Student: The target is a bacterial nucleotidyltransferase: MQTLPISFTEADIQEFCERYFVEQLALFGSVLRDDFGVASDVDILVHFPPEKTPSFFTMSEMQDHLTKIFGRTVDLRTPEELSPYFREKVLATALVIYDKN

The starting design is an 83-residue minibinder: NEERLAKLYVLAAILRRAKRALKKIKTAEDFLKFVEKEIKERIYPEEAAKKVYEVLKKGSFKFPEIKSDLEEVYEKIKKELLQ

Structure prediction before any mutation:
């Protein structure tokens, strides 16, 4: 349950989050479950400070950058784009890998 | 204001996904079918997704712009969503 099927360094994640003003970065979805396969995307939830919300272009760059870090296609999502019911479930079960404090 | 932000984030999410699927999107009809599928499968807030779809369906962009400049499409649709 605690072993992840992907590899990354804390240094790469910290550098990424500082570069893009990320407040919190978390894994969710199949990467945390037994049904994660070789073709599965890595679902990532990203949280920003209100005044630092990035543009579409920046979010696309971030998704590509994380894909390089994890070596897997990343599906980068924000809490605001999730239905409230699903958002609550994701927030309750996500594995936080970076938190600015 | 939470509803305004939800629409912007949903639009951005759909377009990021479309960027990865551009090879499969050959026509404006293909694009709208792609958007419908995304909304059905991706568990977005219902009202925000409905508004984003309506604006994309009637949008002030041309299909070639989707293939060549998704940032421009995003900015045009963002302005329509925020009116």
């Amino acid at each position: 349950m605690q072993t992840l099927p992907i590899s990354f360094t804390e240094a790469d994640i910290q550098e990424f989050c500082e570069r893009y003003f990320v407040e919190q970065l978390a894994l969710f979805g199949s990467v945390l479950r037994d049904d994660f396969g070789v073709a599965s995307d890595v679902d990532i939830l990203v949280h920003f400070p209100p005044e630092k919300t990035p543009s579409f272009f920046t979010m696309s760059e971030m998704q590509d950058h994380l894909t390089k870090i994890f070596g897997r296609t990343v599906d980068l999502r924000t809490p605001e784009e999730l239905s409230p019911y699903f958002r609550e479930k994701v927030l309750a079960t996500a594995l936080v890998i970076y938190d600015k404090n | 204001n939470e509803e305004r932000l939800a629409k912007l984030y949903v639009l951005a999410a759909i377009l990021r996904r479309a960027k990865r699927a551009l090879k499969k999107i050959k026509t404006a009809e293909d694009f709208l079918k792609f958007v419908e599928k995304e909304i059905k499968e991706r568990i977005y807030p219902e009202e925000a997704a409905k508004k984003v779809y309506e604006v994309l369906k009637k949008g002030s962009f041309k299909f070639p712009e989707i293939k060549s400049d998704l940032e421009e499409v995003y900015e045009k649709i963002k302005k329509e969503l925020l009116q």

What does the site look like?

Tutor: Binder helices 1 and 5 surround the target's F56, a binder loop runs along target E81 to S83, and binder arginines face the target's acidic D41, D75 and E81. All structures and binding outcomes here are computed, not measured.

Student: Relative to the start, would Y9I with A13R be expected to raise or lower binding?

Tutor: Lower it sharply, the predictions say. Binder Y9, in helix 1, hydrogen-bonds to target T53 and lies against T78, E80 and E81, while binder A13 only grazes E81. The mutant has no reliable docked structure, so neither mutation can be singled out.

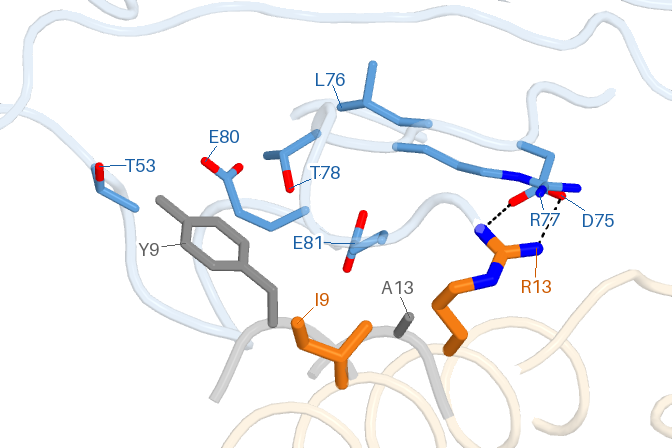
Y9I and A13R near target T53, D75, R77 and E81, with old side chains gray, new ones orange and target residues blue. Throughout, dashed lines are the polar contacts of just the one model drawn; the text counts only contacts that most of the models share.

Student: Does Y9N with R42E improve predicted binding, or is it a liability?

Tutor: It's a large predicted liability. Binder R42, in the loop, forms a salt bridge with target D75, which glutamate could repel, and asparagine lacks Y9's broad ring. Both explanations are inferences, since the mutant's placement is uncertain.

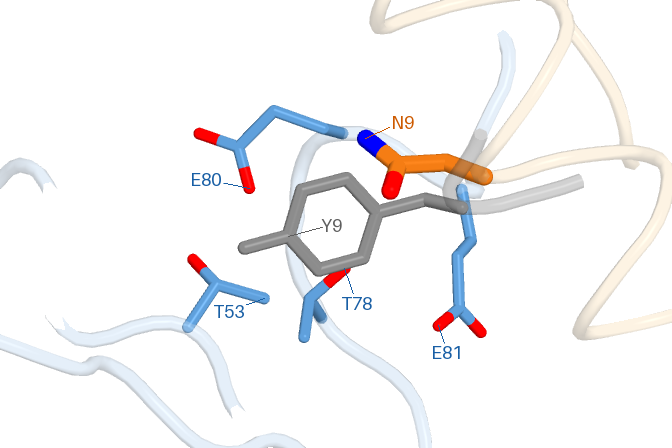
Y9N beside target T53, T78, E80 and E81.

Student: Is the Y44Q mutant expected to bind better than the running best?

Tutor: No, predicted binding declines steeply. Binder Y44 rests against target E81, and replacing it alone leaves no dependable complex. Its ring may supply packing or loop support that glutamine cannot.

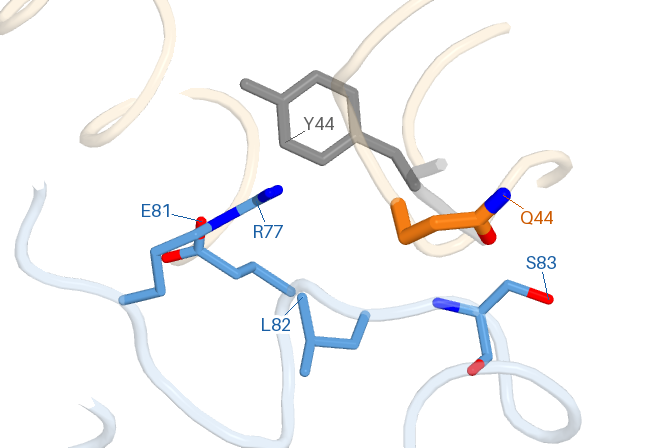
Y44Q, overlaid on the earlier pose, near target R77 and E81 to S83.

Student: Would Y9A with R42Y be expected to raise or lower binding?

Tutor: It's predicted to lower it greatly. The binder gives up both the ring against target T53 and the charge facing D75. No trustworthy arrangement emerges to show which matters more.

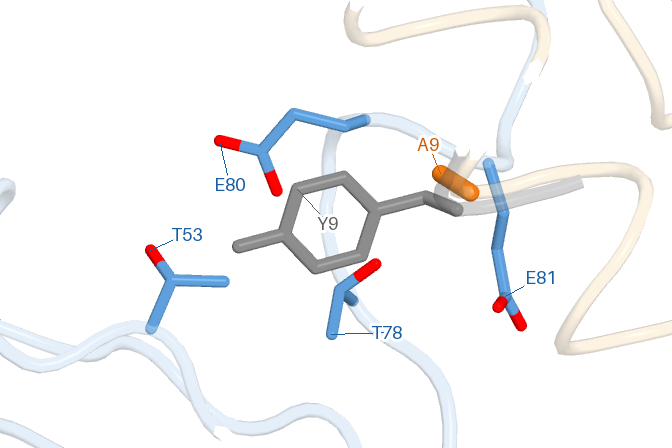
Y9A beside target T53, T78, E80 and E81.

Student: Is R20Y with R42P an improvement or a liability?

Tutor: A severe liability, by prediction. Binder R20, in helix 1, touches target Q63 and hydrogen-bonds to T67 and the V74 backbone. Proline at binder position 42 removes a charge and could disturb the backbone hydrogen bond to target R77, though the new contacts are unresolved.

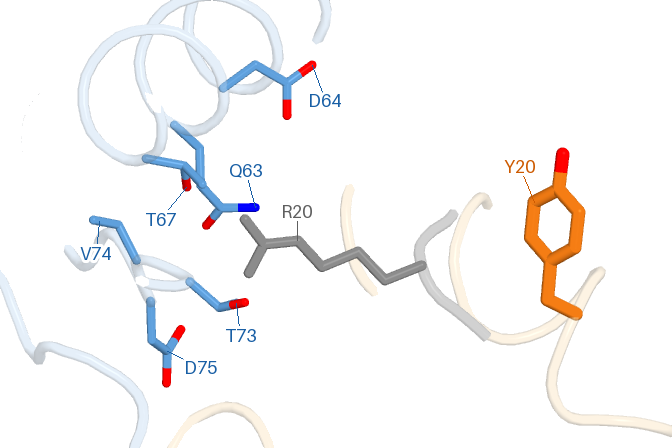
R20Y, overlaid on the earlier pose, near target Q63, T67 and V74.

Student: Does I43G with E71D give better modelled binding?

Tutor: Yes, predicted binding improves, making this the running best. Binder G43 keeps the backbone hydrogen bond to target S83 but gives up packing against F86. In helix 5, D71 touches target F57, where glutamate also reaches F56. These lost contacts don't explain the gain.

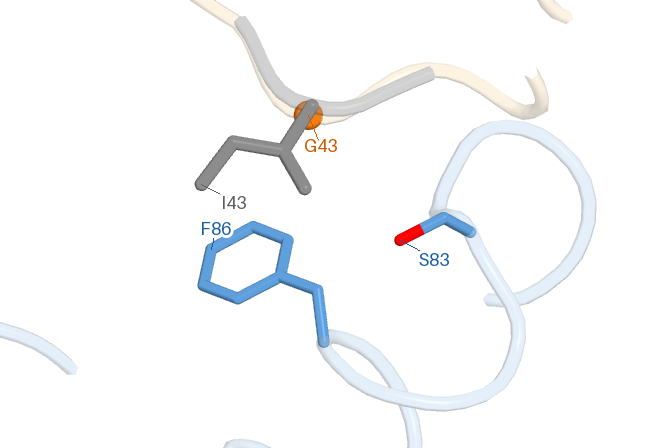
I43G beside target S83 and F86.

Student: Relative to that running best, would Y74T be expected to raise or lower binding?

Tutor: Lower it, by prediction. Both residues touch target F56 from helix 5, but threonine probably covers it less well than an aromatic ring. Gains elsewhere, including a salt bridge from binder E2 to target R87, don't compensate.

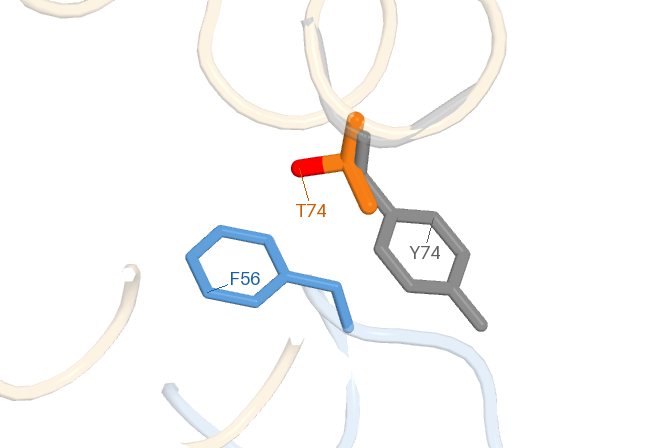
Y74T beside target F56.

Student: Does P45H improve predicted binding, or is it a liability?

Tutor: It improves modelled binding and is carried forward. Binder P45 lies against target E81, L82 and S83, whereas histidine makes a backbone-to-backbone hydrogen bond with E81, plausibly using the amide hydrogen that proline lacks. Elsewhere, binder L5 settles against target T53 and E80, and binder R16 gains a hydrogen bond to target Q63, although R16 and R17 lose salt bridges to target E81 and D75, respectively.

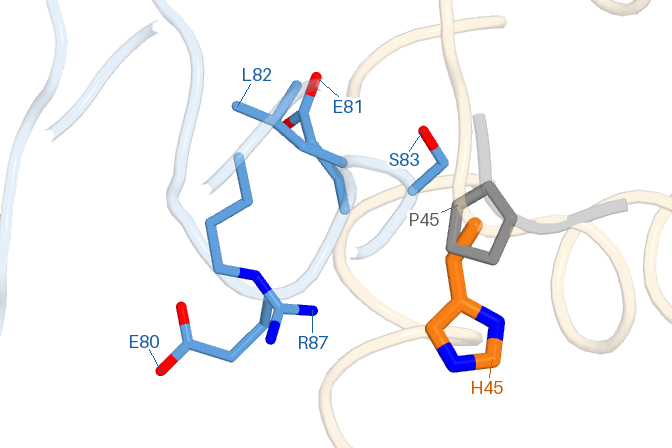
P45H beside target E80 to S83 and R87.

Student: Is H45N with D71E expected to bind better than the running best?

Tutor: No, predicted binding is on a par, so neither is kept. Asparagine preserves the backbone bond to target E81, suggesting that histidine's ring is dispensable. Either acid at binder position 71 touches target F56 and F57 in this setting.

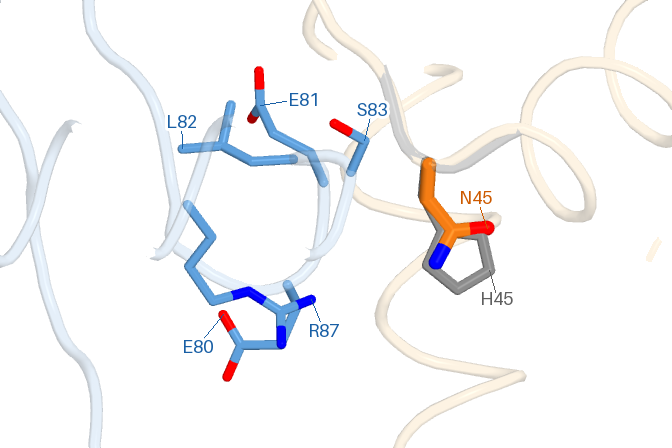
H45N beside target E80 to S83 and R87.

Student: Would L5A with R42G be expected to raise or lower binding?

Tutor: Lower it substantially, as modelled. Alanine shortens the side chain lying against target T53 and E80, and glycine cannot form the salt bridge to target D75. The mutant cannot be placed reliably, and the two effects remain entangled.

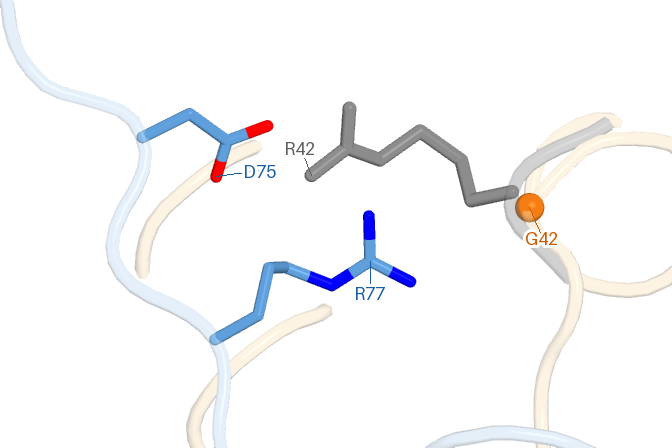
R42G beside target D75 and R77.

Student: Is R42E with H45D an improvement or a liability?

Tutor: A large computed liability. Both backbone hydrogen bonds survive, and binder E42 even pairs with target R77, but it now faces target D75 with a like charge. Adding two acids to this acidic surface probably costs more than the new pair returns.

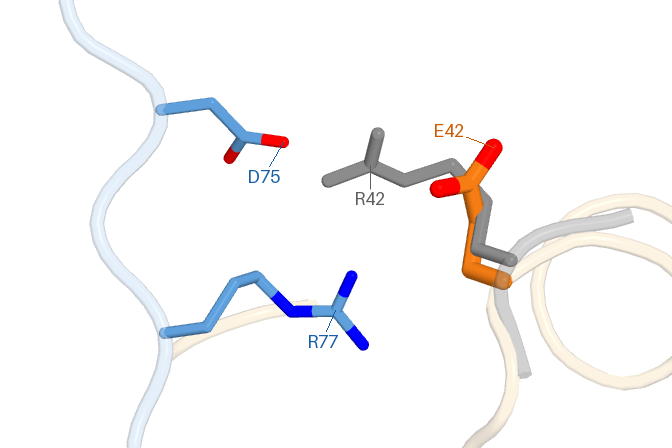
R42E beside target D75 and R77.

Student: Is the D71Q mutant predicted to bind better?

Tutor: No, expected binding is about level, and D71 stays. Glutamine still touches target F56 and F57 and adds a hydrogen bond to the F57 backbone. Negative charge seems unnecessary here.

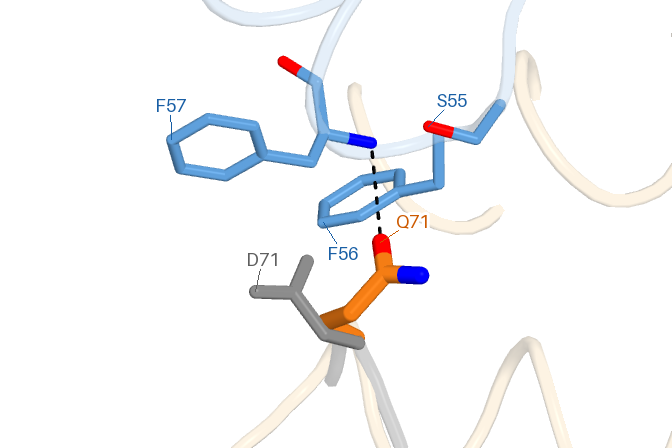
D71Q beside target S55, F56 and F57.

Student: Would A13Y be expected to raise or lower binding?

Tutor: It's predicted to lower it. Unlike alanine, tyrosine hydrogen-bonds to target D75 and presses against R77 and E81. However, binder A12, R17 and Y44 lose their respective contacts with target F56, D41 and E81, suggesting that the added bulk displaces its neighbors.

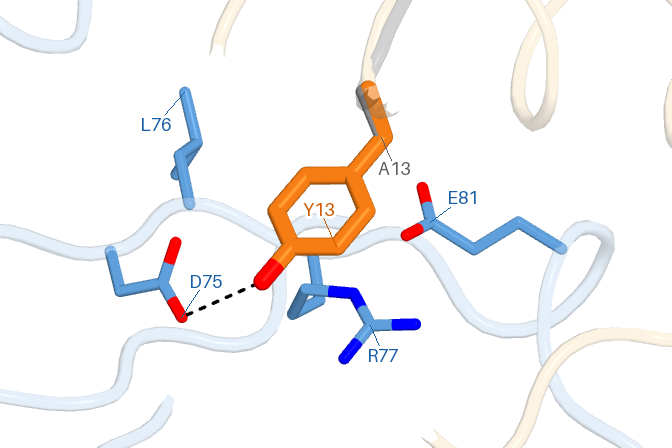
A13Y beside target D75, L76, R77 and E81.

Student: Does H45D with D71K improve computed binding, or is it a liability?

Tutor: It's a predicted liability. Binder D45 keeps the backbone bond but brings negative charge near target E81. Binder K71 only brushes target F56 and no longer rests on F57. Either mutation could be responsible.

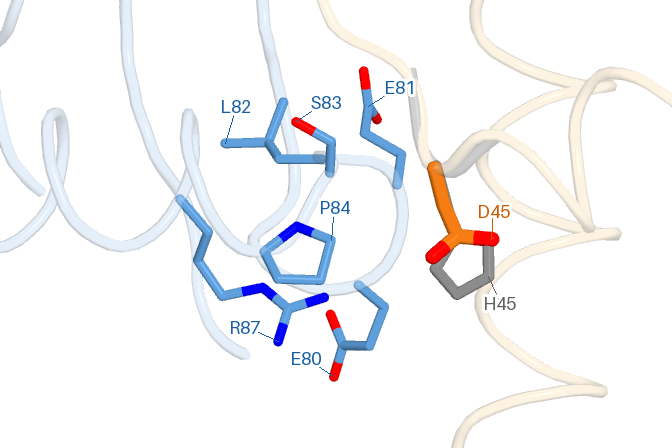
H45D beside target E80 to P84 and R87.

Student: Does A13R alone give better predicted binding than the running best?

Tutor: No, modelled binding declines. Arginine forms salt bridges with target D75 and E81 but sits close to the positive R77. As with tyrosine, binder A12 loses target F56 and binder R17 loses target D41, so this position appears to need a small residue.

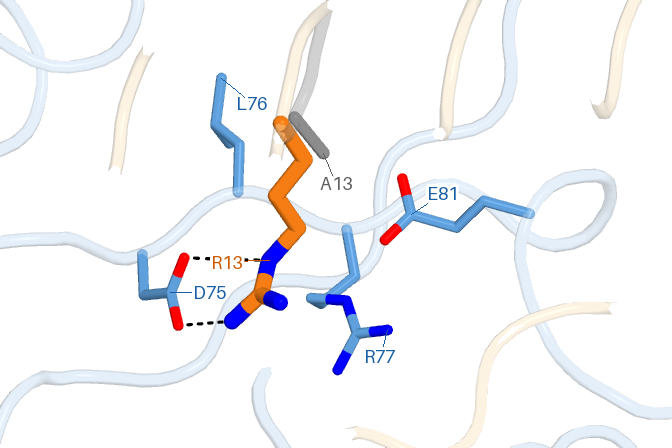
A13R beside target D75, L76, R77 and E81.

Student: Would K19R with Y44E be expected to raise or lower binding?

Tutor: Lower it markedly, the predictions say. Binder K19 only skims target F56 and S60, while Y44E swaps the ring against target E81 for a like charge. There is no dependable complex to inspect, but the Y44Q result makes position 44 the likelier cause.

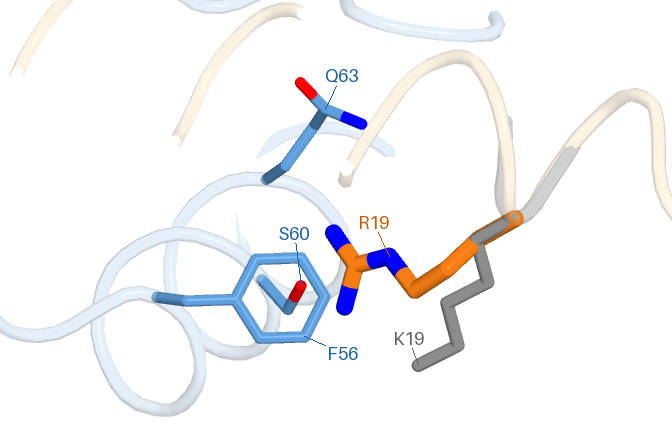
K19R, overlaid on the earlier pose, near target F56, S60 and Q63.

Student: Is L5K with A12S an improvement or a liability?

Tutor: It improves predicted binding, and both are kept. Binder K5 still lies against the acidic target E80 and adds a hydrogen bond to the P50 backbone, while binder L8 takes over the contact with target T53. Binder S12 only grazes target S55, F56 and M59, where alanine sits against F56. Lysine's reach and charge may help, but neither mutation is tested alone.

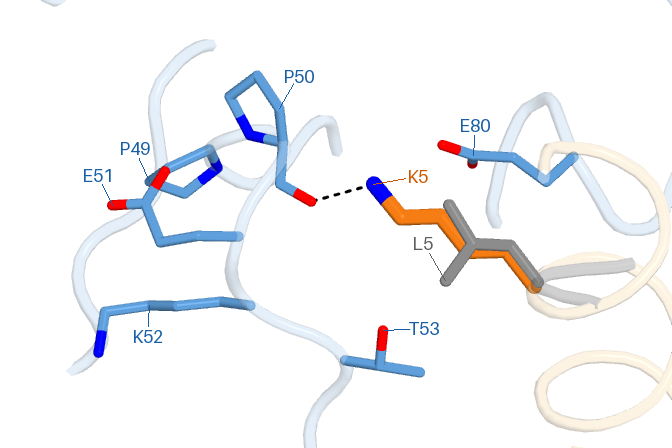
L5K beside target P49 to T53 and E80.

Student: Which design is best overall?

Tutor: The one carrying L5K, A12S, I43G, P45H and E71D. It has a confidently modelled interface and is predicted to bind far better than the start: NEERKAKLYVLSAILRRAKRALKKIKTAEDFLKFVEKEIKERGYHEEAAKKVYEVLKKGSFKFPEIKSDLDEVYEKIKKELLQ

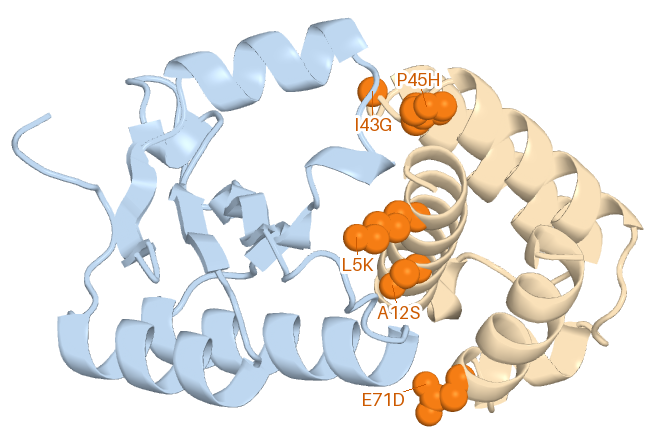
The final complex, with the target pale blue, the binder pale orange and side chains that differ from the start as orange spheres.

Student: What does this target want from a binder?

Tutor: The predictions favor enclosing target F56 with binder L15, R16, L70 and an aromatic residue at 74. Aspartate, glutamate or glutamine fits at binder position 71, while lysine is doubtful. They also favor positive side chains facing the target's acids: binder R42 at D75, R17 and R20 at D41, and K5 near E80. Binder Y9 appears worth keeping against target T53 and T78, although it, like R42, changes only in double mutants.

In the binder loop, the predictions favor tyrosine at 44, flanked by backbone hydrogen bonds to target S83 and E81, with glycine at 43 and histidine or asparagine at 45. They disfavor acids at 42, 44 and 45, judging from double mutants, and bulky residues at 13, even ones that add contacts.